# Mutating a minibinder against Carlavirus triple gene block protein 1

The binder covers a surface of Carlavirus triple gene block protein 1 formed by a helix and neighbouring loops and strands, where hydrophobic side chains lie among charged and polar ones.

Target sequence: MDVLVNKALEFGFKRLSSVLKSPIVFHSVPGAGKTTLIRALLNSDSRFEGWTLAEGDKPNLEGVVIRKYVGGEVGPFALLDEYCVEPEIAGKLYAVFGDPLQVNNIGFLRASWIKVETHRFGKATAQLLNQFGFEVSSSKADILVIADIFVGEPEGTVVYFEEEVGCLLKRHSLEAVHIDLVRGDSFPVVTFVTSENCMILDKVRSFNCLTRHSEKLIILCPNATYSPT

Starting binder: NRLIEELERLKRALERRADREEAEPDPERISAFAEIAFIHIAREAERTGRGNSLIAALERELLERDIDWRTFVEALEEAIEKLREEEEEEQ

A model of the two together, with the target as the first chain:
Amino acid sequence: MDVLVNKALEFGFKRLSSVLKSPIVFHSVPGAGKTTLIRALLNSDSRFEGWTLAEGDKPNLEGVVIRKYVGGEVGPFALLDEYCVEPEIAGKLYAVFGDPLQVNNIGFLRASWIKVETHRFGKATAQLLNQFGFEVSSSKADILVIADIFVGEPEGTVVYFEEEVGCLLKRHSLEAVHIDLVRGDSFPVVTFVTSENCMILDKVRSFNCLTRHSEKLIILCPNATYSPT
Amino acid sequence: NRLIEELERLKRALERRADREEAEPDPERISAFAEIAFIHIAREAERTGRGNSLIAALERELLERDIDWRTFVEALEEAIEKLREEEEEEQ
């Protein structure tokens, strides 16, 4: 327990529970360093073992491995990343880690630890997300461009979530990727193409499209307008 | 009224590209982006229950690969005028 508490504080997590009882629940925003904390725990104490509901690690030379969880028994100090994908299995884990804003599930556990500061995207995007009611902050700069779809030019990785948009982009040989295929990934420059001016059809996928970049986000939308009102 | 505003904005966007006297825009790119903008407009028409038949007619014209953007702008003007006439008759 002392190792977990010391590392959580070192990584900037805020403690919400006065009593810590397994499963100890960590919530964070995209790019806050959740997986980095898990790796630090694995390196600091050999009793920890690392699991994820997403993609596991490729083999590496450091000997630190987060494996894909496919079911079965786990040790008494098992750590599970991406638990929001299947929250019901959390009860068998020592600690679980997730971002409830990036997953369209219910039944998330009450957080023991939270971090709302991102190190991925910057202040301009964080301010837009705050207007939509998301609690997120950043101390770094980024570039946010909201452009009319007829005037703006896509740059970097082009993402979308609306199937109709994806079909039209493909029909005209514009390279783009559905957000579900790059969930958890980050890129220096991202262009989000949408037919919307607000998060109406899918708040989770919209949030994921807005949070993949580290330097620049372009939102291509009708009438160069993307806001909660 | 909101539908008319959205159609007018689309029309102006297409006209501005023509007025620059640049090389003519790639017809396929214009078609793709017009279709994406139409998704937004069509959802507005469905939500309010107004202009659905006019929007469907415009979408069919947009899907004609031979139609140029100037011809489409004329279709937009006709649809806008019809919607304005309907709005005036309801008042």

The binder has 91 residues, so every higher residue number below belongs to the target. Its second helix supplies most of the starting contacts. All structures and binding effects here are computed, not measured. Each mutant is compared with the template, the best design so far.

## Ser31 to Ala, Leu62 to Ile

The first mutant has alanine in place of Ser31, which grazes the target's His172, and isoleucine in place of Leu62, a third-helix residue without steady target contact. It ranks far higher and becomes the template.

Ala31 still only grazes His172, while Ile62 makes a backbone hydrogen bond to Arg171. Binder residues Arg43 and Leu63 now pack against Glu164, and several first-helix contacts disappear. The binder may settle differently, but neither mutation can be credited alone.

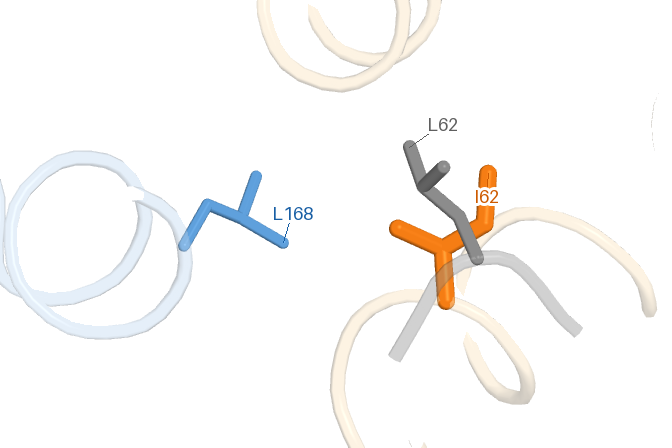
Isoleucine in place of Leu62 near target Leu168, with the old binder laid onto the new pose, the old side chain gray, the new one orange and the target blue. The close-ups each come from a single predicted structure, whose polar contacts are dashed; some don't hold up in repeat predictions, and the text doesn't count them.

## Ile36 to Tyr, Leu63 to Asp

Tyrosine goes in place of Ile36, which nestles among Ile149, Val165, Leu168, Leu169 and Ser195. Aspartate goes in place of Leu63, which touches Glu164 and makes a backbone hydrogen bond to Arg171. The pair is predicted to impair binding severely.

No reliable pose emerges. Tyrosine may fit poorly in the space isoleucine fills, and aspartate may repel Glu164.

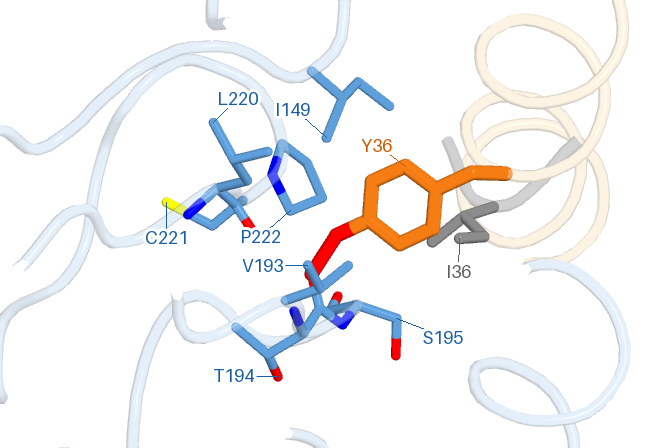
Tyrosine in place of Ile36, with target residues including Ile149, Ser195 and Leu220.

## Arg43 to Gly, Asp66 to Glu

This mutant carries glycine in place of Arg43, a salt-bridge partner of Glu164, and glutamate in place of Asp66, a loop residue resting against Arg171. It ranks much lower.

Neither new residue keeps a steady target contact. Glycine removes the charge pair and tends to destabilize helices, making it a plausible cause, although Glu66 may contribute.

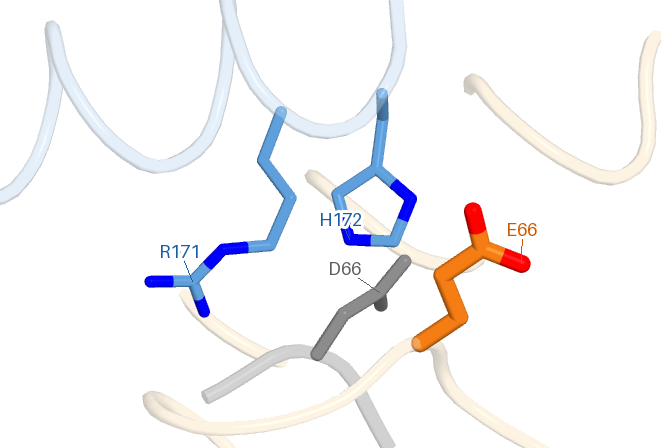
Glutamate in place of Asp66, with target Arg171 and His172.

## Arg17 to Phe, Ala34 to Trp

Phenylalanine in place of Arg17 alters a first-helix contact with Phe150 and Val151, while tryptophan in place of Ala34 alters another with Phe150. Predicted binding is far weaker.

The complex cannot be modelled with confidence. The two aromatic groups may crowd Phe150, particularly where only alanine's methyl group stood.

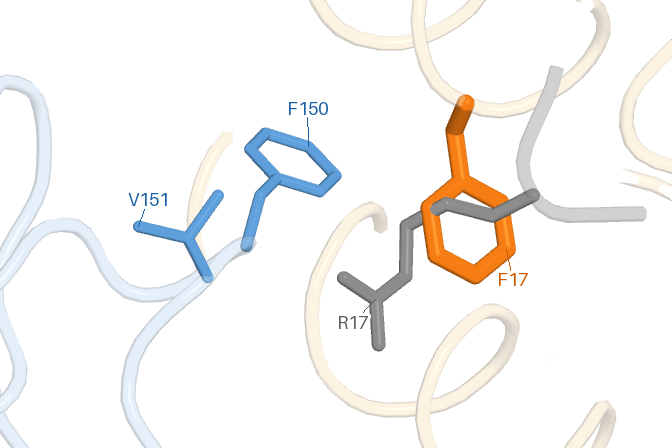
Phenylalanine in place of Arg17, with target Phe150 and Val151.

## Phe33 to Leu, Ile36 to Ser

Leucine is put in place of Phe33, which lies against Ile149, Phe150, Pro154 and Leu220, and serine in place of Ile36 in the adjoining hydrophobic patch. The mutant ranks far below the template.

Its placement is uncertain. Serine probably leaves the patch underfilled, but the pair does not separate this effect from that of Leu33.

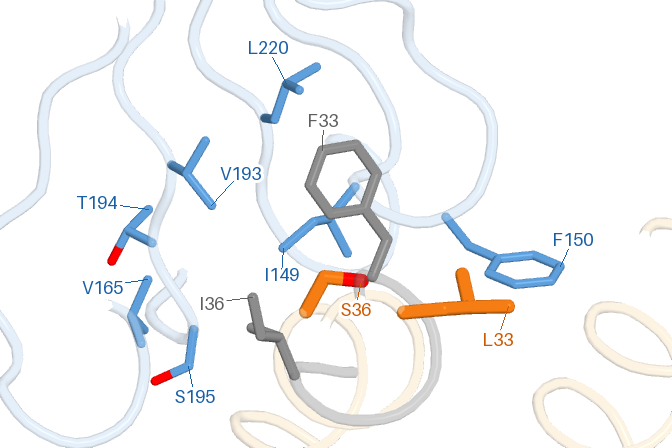
Serine in place of Ile36 and leucine in place of Phe33, laid onto the earlier pose near target Ile149, Phe150, Val165 and Leu220.

## Phe33 to Lys

Here lysine alone stands in place of Phe33, with its hydrophobic contacts from Ile149 to Leu220. The mutation is predicted to impair binding greatly.

Lys33 still touches Ile149 and Phe150, hydrogen-bonds to the backbones of Ile149 and Gly152, and forms a salt bridge with Glu153. Elsewhere, Arg43 stops packing against Glu164. The new bonds may come at the cost of a poorer overall fit, though the contacts leave the cause unclear.

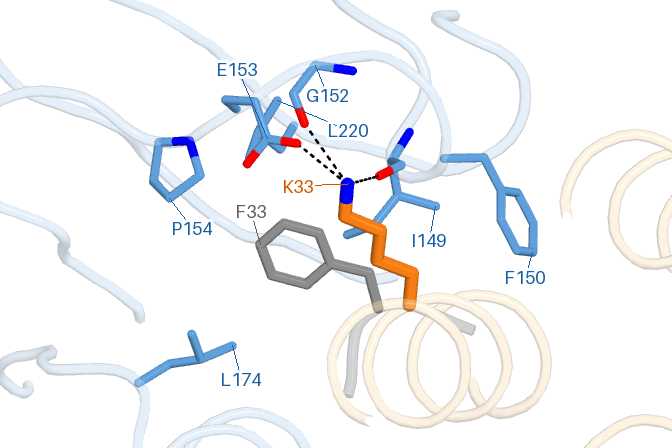
Lysine in place of Phe33, with target residues including Ile149, Phe150, Gly152 and Glu153.

## Glu59 to Arg

Arginine is placed on the third helix in place of Glu59, which has no lasting target contact. This mutation is predicted to improve binding and joins the template.

Arg59 forms a salt bridge with Glu164. Reversing the charge probably turns an unfavourable neighbour of this acidic residue into a partner.

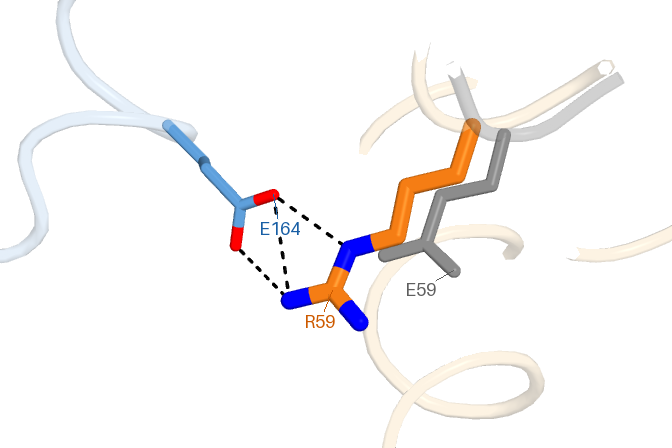
Arginine in place of Glu59, with target Glu164.

## Glu28 to Asn

The next mutant has asparagine in place of Glu28, which hydrogen-bonds to His172 from the second helix. It ranks lower.

Asn28 touches His172 without that bond, and the binder's Arg29 stops packing against Glu153. The shorter, neutral side chain may be a poorer partner for histidine in this template.

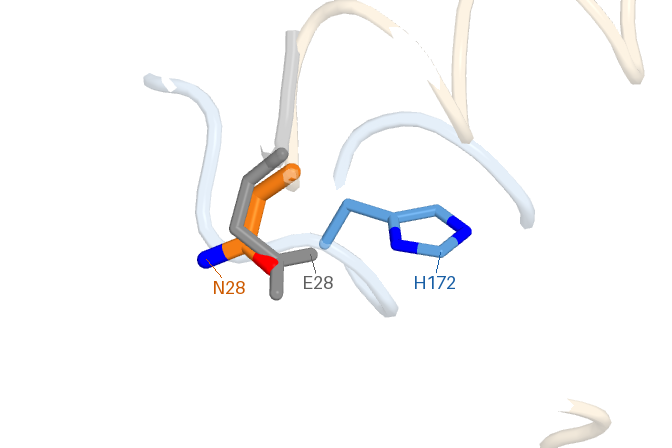
Asparagine in place of Glu28, with target His172.

## Glu35 to Gln, Asp66 to Lys

Glutamine goes in place of Glu35, which touches Leu168 and hydrogen-bonds to His172, and lysine in place of Asp66, which rests against Arg171. Together they are predicted to improve binding greatly, and both are carried forward.

Gln35 keeps only the Leu168 contact, Lys66 lies against Arg171 and His172, and the binder's Glu28 gains packing with His172. These modest changes hardly explain so large a gain. Shedding negative charge may suit a site bearing several glutamates, but neither mutation is tested alone.

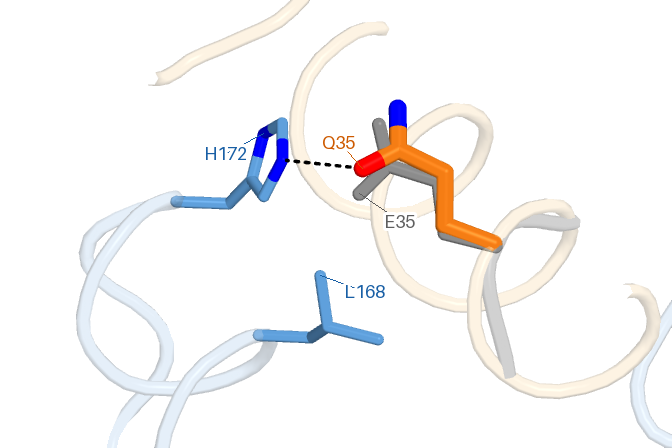
Glutamine in place of Glu35, with target Leu168 and His172.

## Leu10 to Tyr

With tyrosine in place of Leu10, a first-helix neighbour of Phe150, the mutant ranks below the template.

Tyr10 also touches Phe150, so the ring adds no new partner, while Glu28 loses its packing with His172. The extra bulk may shift the binder.

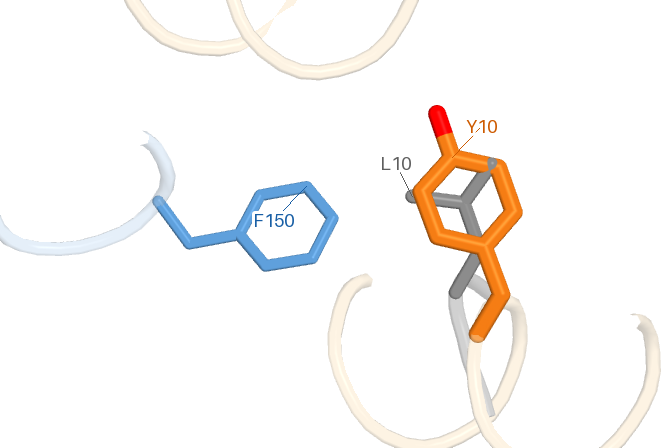
Tyrosine in place of Leu10, with target Phe150.

## Gln35 to Phe, Arg47 to His

This mutant combines phenylalanine in place of Gln35, which contacts Leu168, with histidine in place of Arg47, which only brushes Ile200. The combination is predicted to impair binding.

Phe35 reaches Leu168 and His172, but Lys66 loses His172, Phe33 loses Leu169, and His47 has no steady contact. The ring may displace useful neighbours, although the histidine could share responsibility.

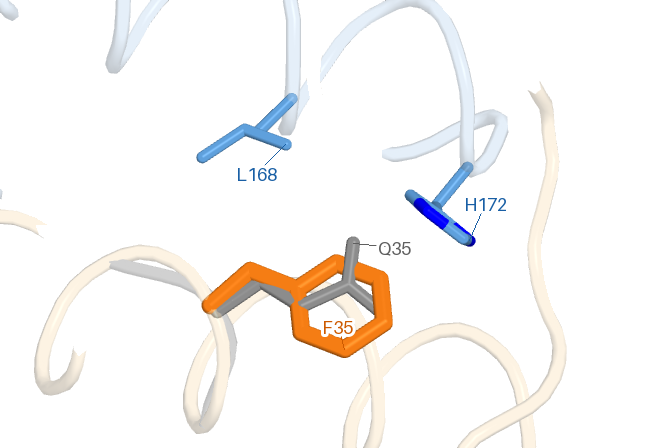
Phenylalanine in place of Gln35, with target Leu168 and His172.

## Phe33 to Asp

Aspartate now stands in place of Phe33, which in this template touches Ile149, Pro154, Leu169 and Leu220. Predicted binding is essentially unchanged.

Asp33 contacts Ile149 and Phe150, and the binder's Ile39 gains Ser195. The contacts do not explain why a small charged residue is tolerated, but the ring appears dispensable here. The template retains Phe33.

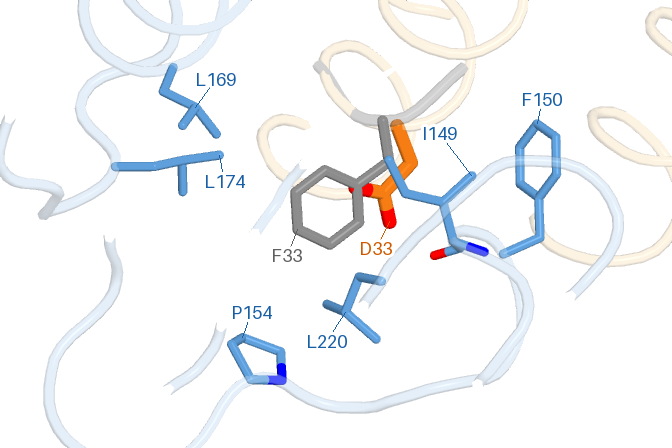
Aspartate in place of Phe33, with target residues including Ile149, Phe150, Leu169 and Leu220.

## Arg9 to Lys

Lysine is put in place of Arg9, which hydrogen-bonds to Asn223 from the first helix. The mutant ranks about level with the template, which is kept.

Lys9 makes no steady target contact, suggesting that this peripheral bond contributes little.

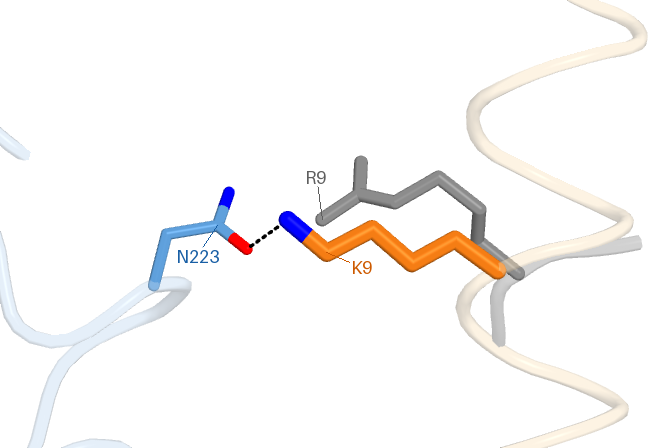
Lysine in place of Arg9, with target Asn223.

## Leu14 to Gly, Phe33 to Leu

Glycine goes in place of Leu14, which skims Phe150, and leucine in place of Phe33, beside Ile149, Pro154, Leu169 and Leu220. This mutant ranks far lower.

No dependable pose is found. Glycine may destabilize the first helix. Since aspartate is tolerated at position 33, losing the ring is an insufficient explanation, although leucine itself may fit poorly.

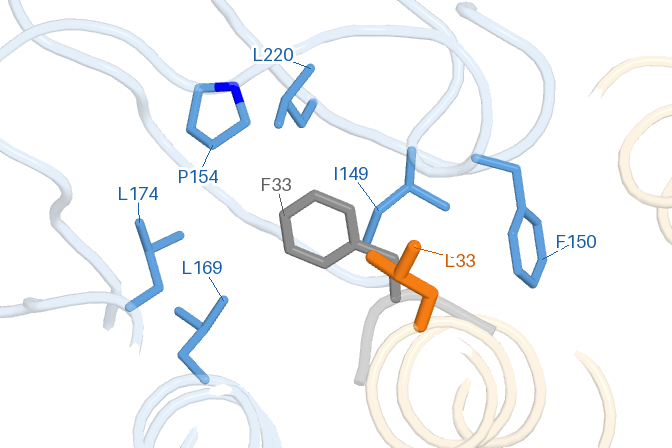
Leucine in place of Phe33, with target residues including Ile149, Pro154, Leu169 and Leu220.

## Glu28 to Asn, Arg43 to Lys

Asparagine in place of Glu28, the hydrogen-bond partner of His172, is paired with lysine in place of Arg43, which bridges to Glu162 and Glu164 and hydrogen-bonds to Ser195. The ranking barely moves, and the template stays.

Lys43 preserves the salt bridges without the Ser195 bond, suggesting that positive charge matters most here. Asn28 again merely touches His172. Its earlier cost may depend on the template or be offset by Lys43.

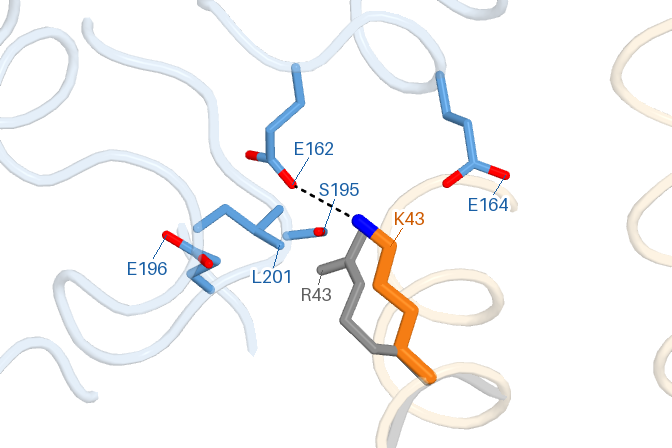
Lysine in place of Arg43, with target residues including Glu162, Glu164 and Ser195.

## The resulting design

The best design carries Ala31, Gln35, Arg59, Ile62 and Lys66. It ranks far above the starting binder, and its interface is predicted with confidence.

Final binder: NRLIEELERLKRALERRADREEAEPDPERIAAFAQIAFIHIAREAERTGRGNSLIAALRREILERKIDWRTFVEALEEAIEKLREEEEEEQ

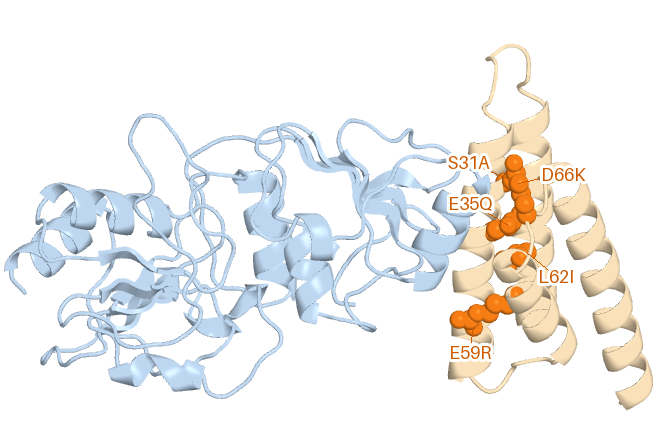
The final complex, with the target pale blue, the binder pale orange and side chains that differ from the start as orange spheres.

## What the target favours

The predictions favour a hydrophobic centre with a charge-matched rim. Binder Ile36 fills the patch around target Ile149, Val165, Leu168 and Leu169, with Ile62 and Leu63 also covering Leu168. His40 hydrogen-bonds to Ser195 and Asn197, although it is never varied. Positive side chains at binder positions 43 and 59 suit the acidic edge at Glu162 and Glu164. Gln35 with Lys66 is favoured along the target helix, and glutamate is the safer choice at position 28, beside His172.

The predictions discourage extra bulk around target Phe150 and lysine at binder position 33, where phenylalanine and aspartate rank alike. On evidence from paired mutations only, they also argue against glycine at helical positions 14 and 43, leucine at 33, phenylalanine at 35, and tyrosine or serine at 36.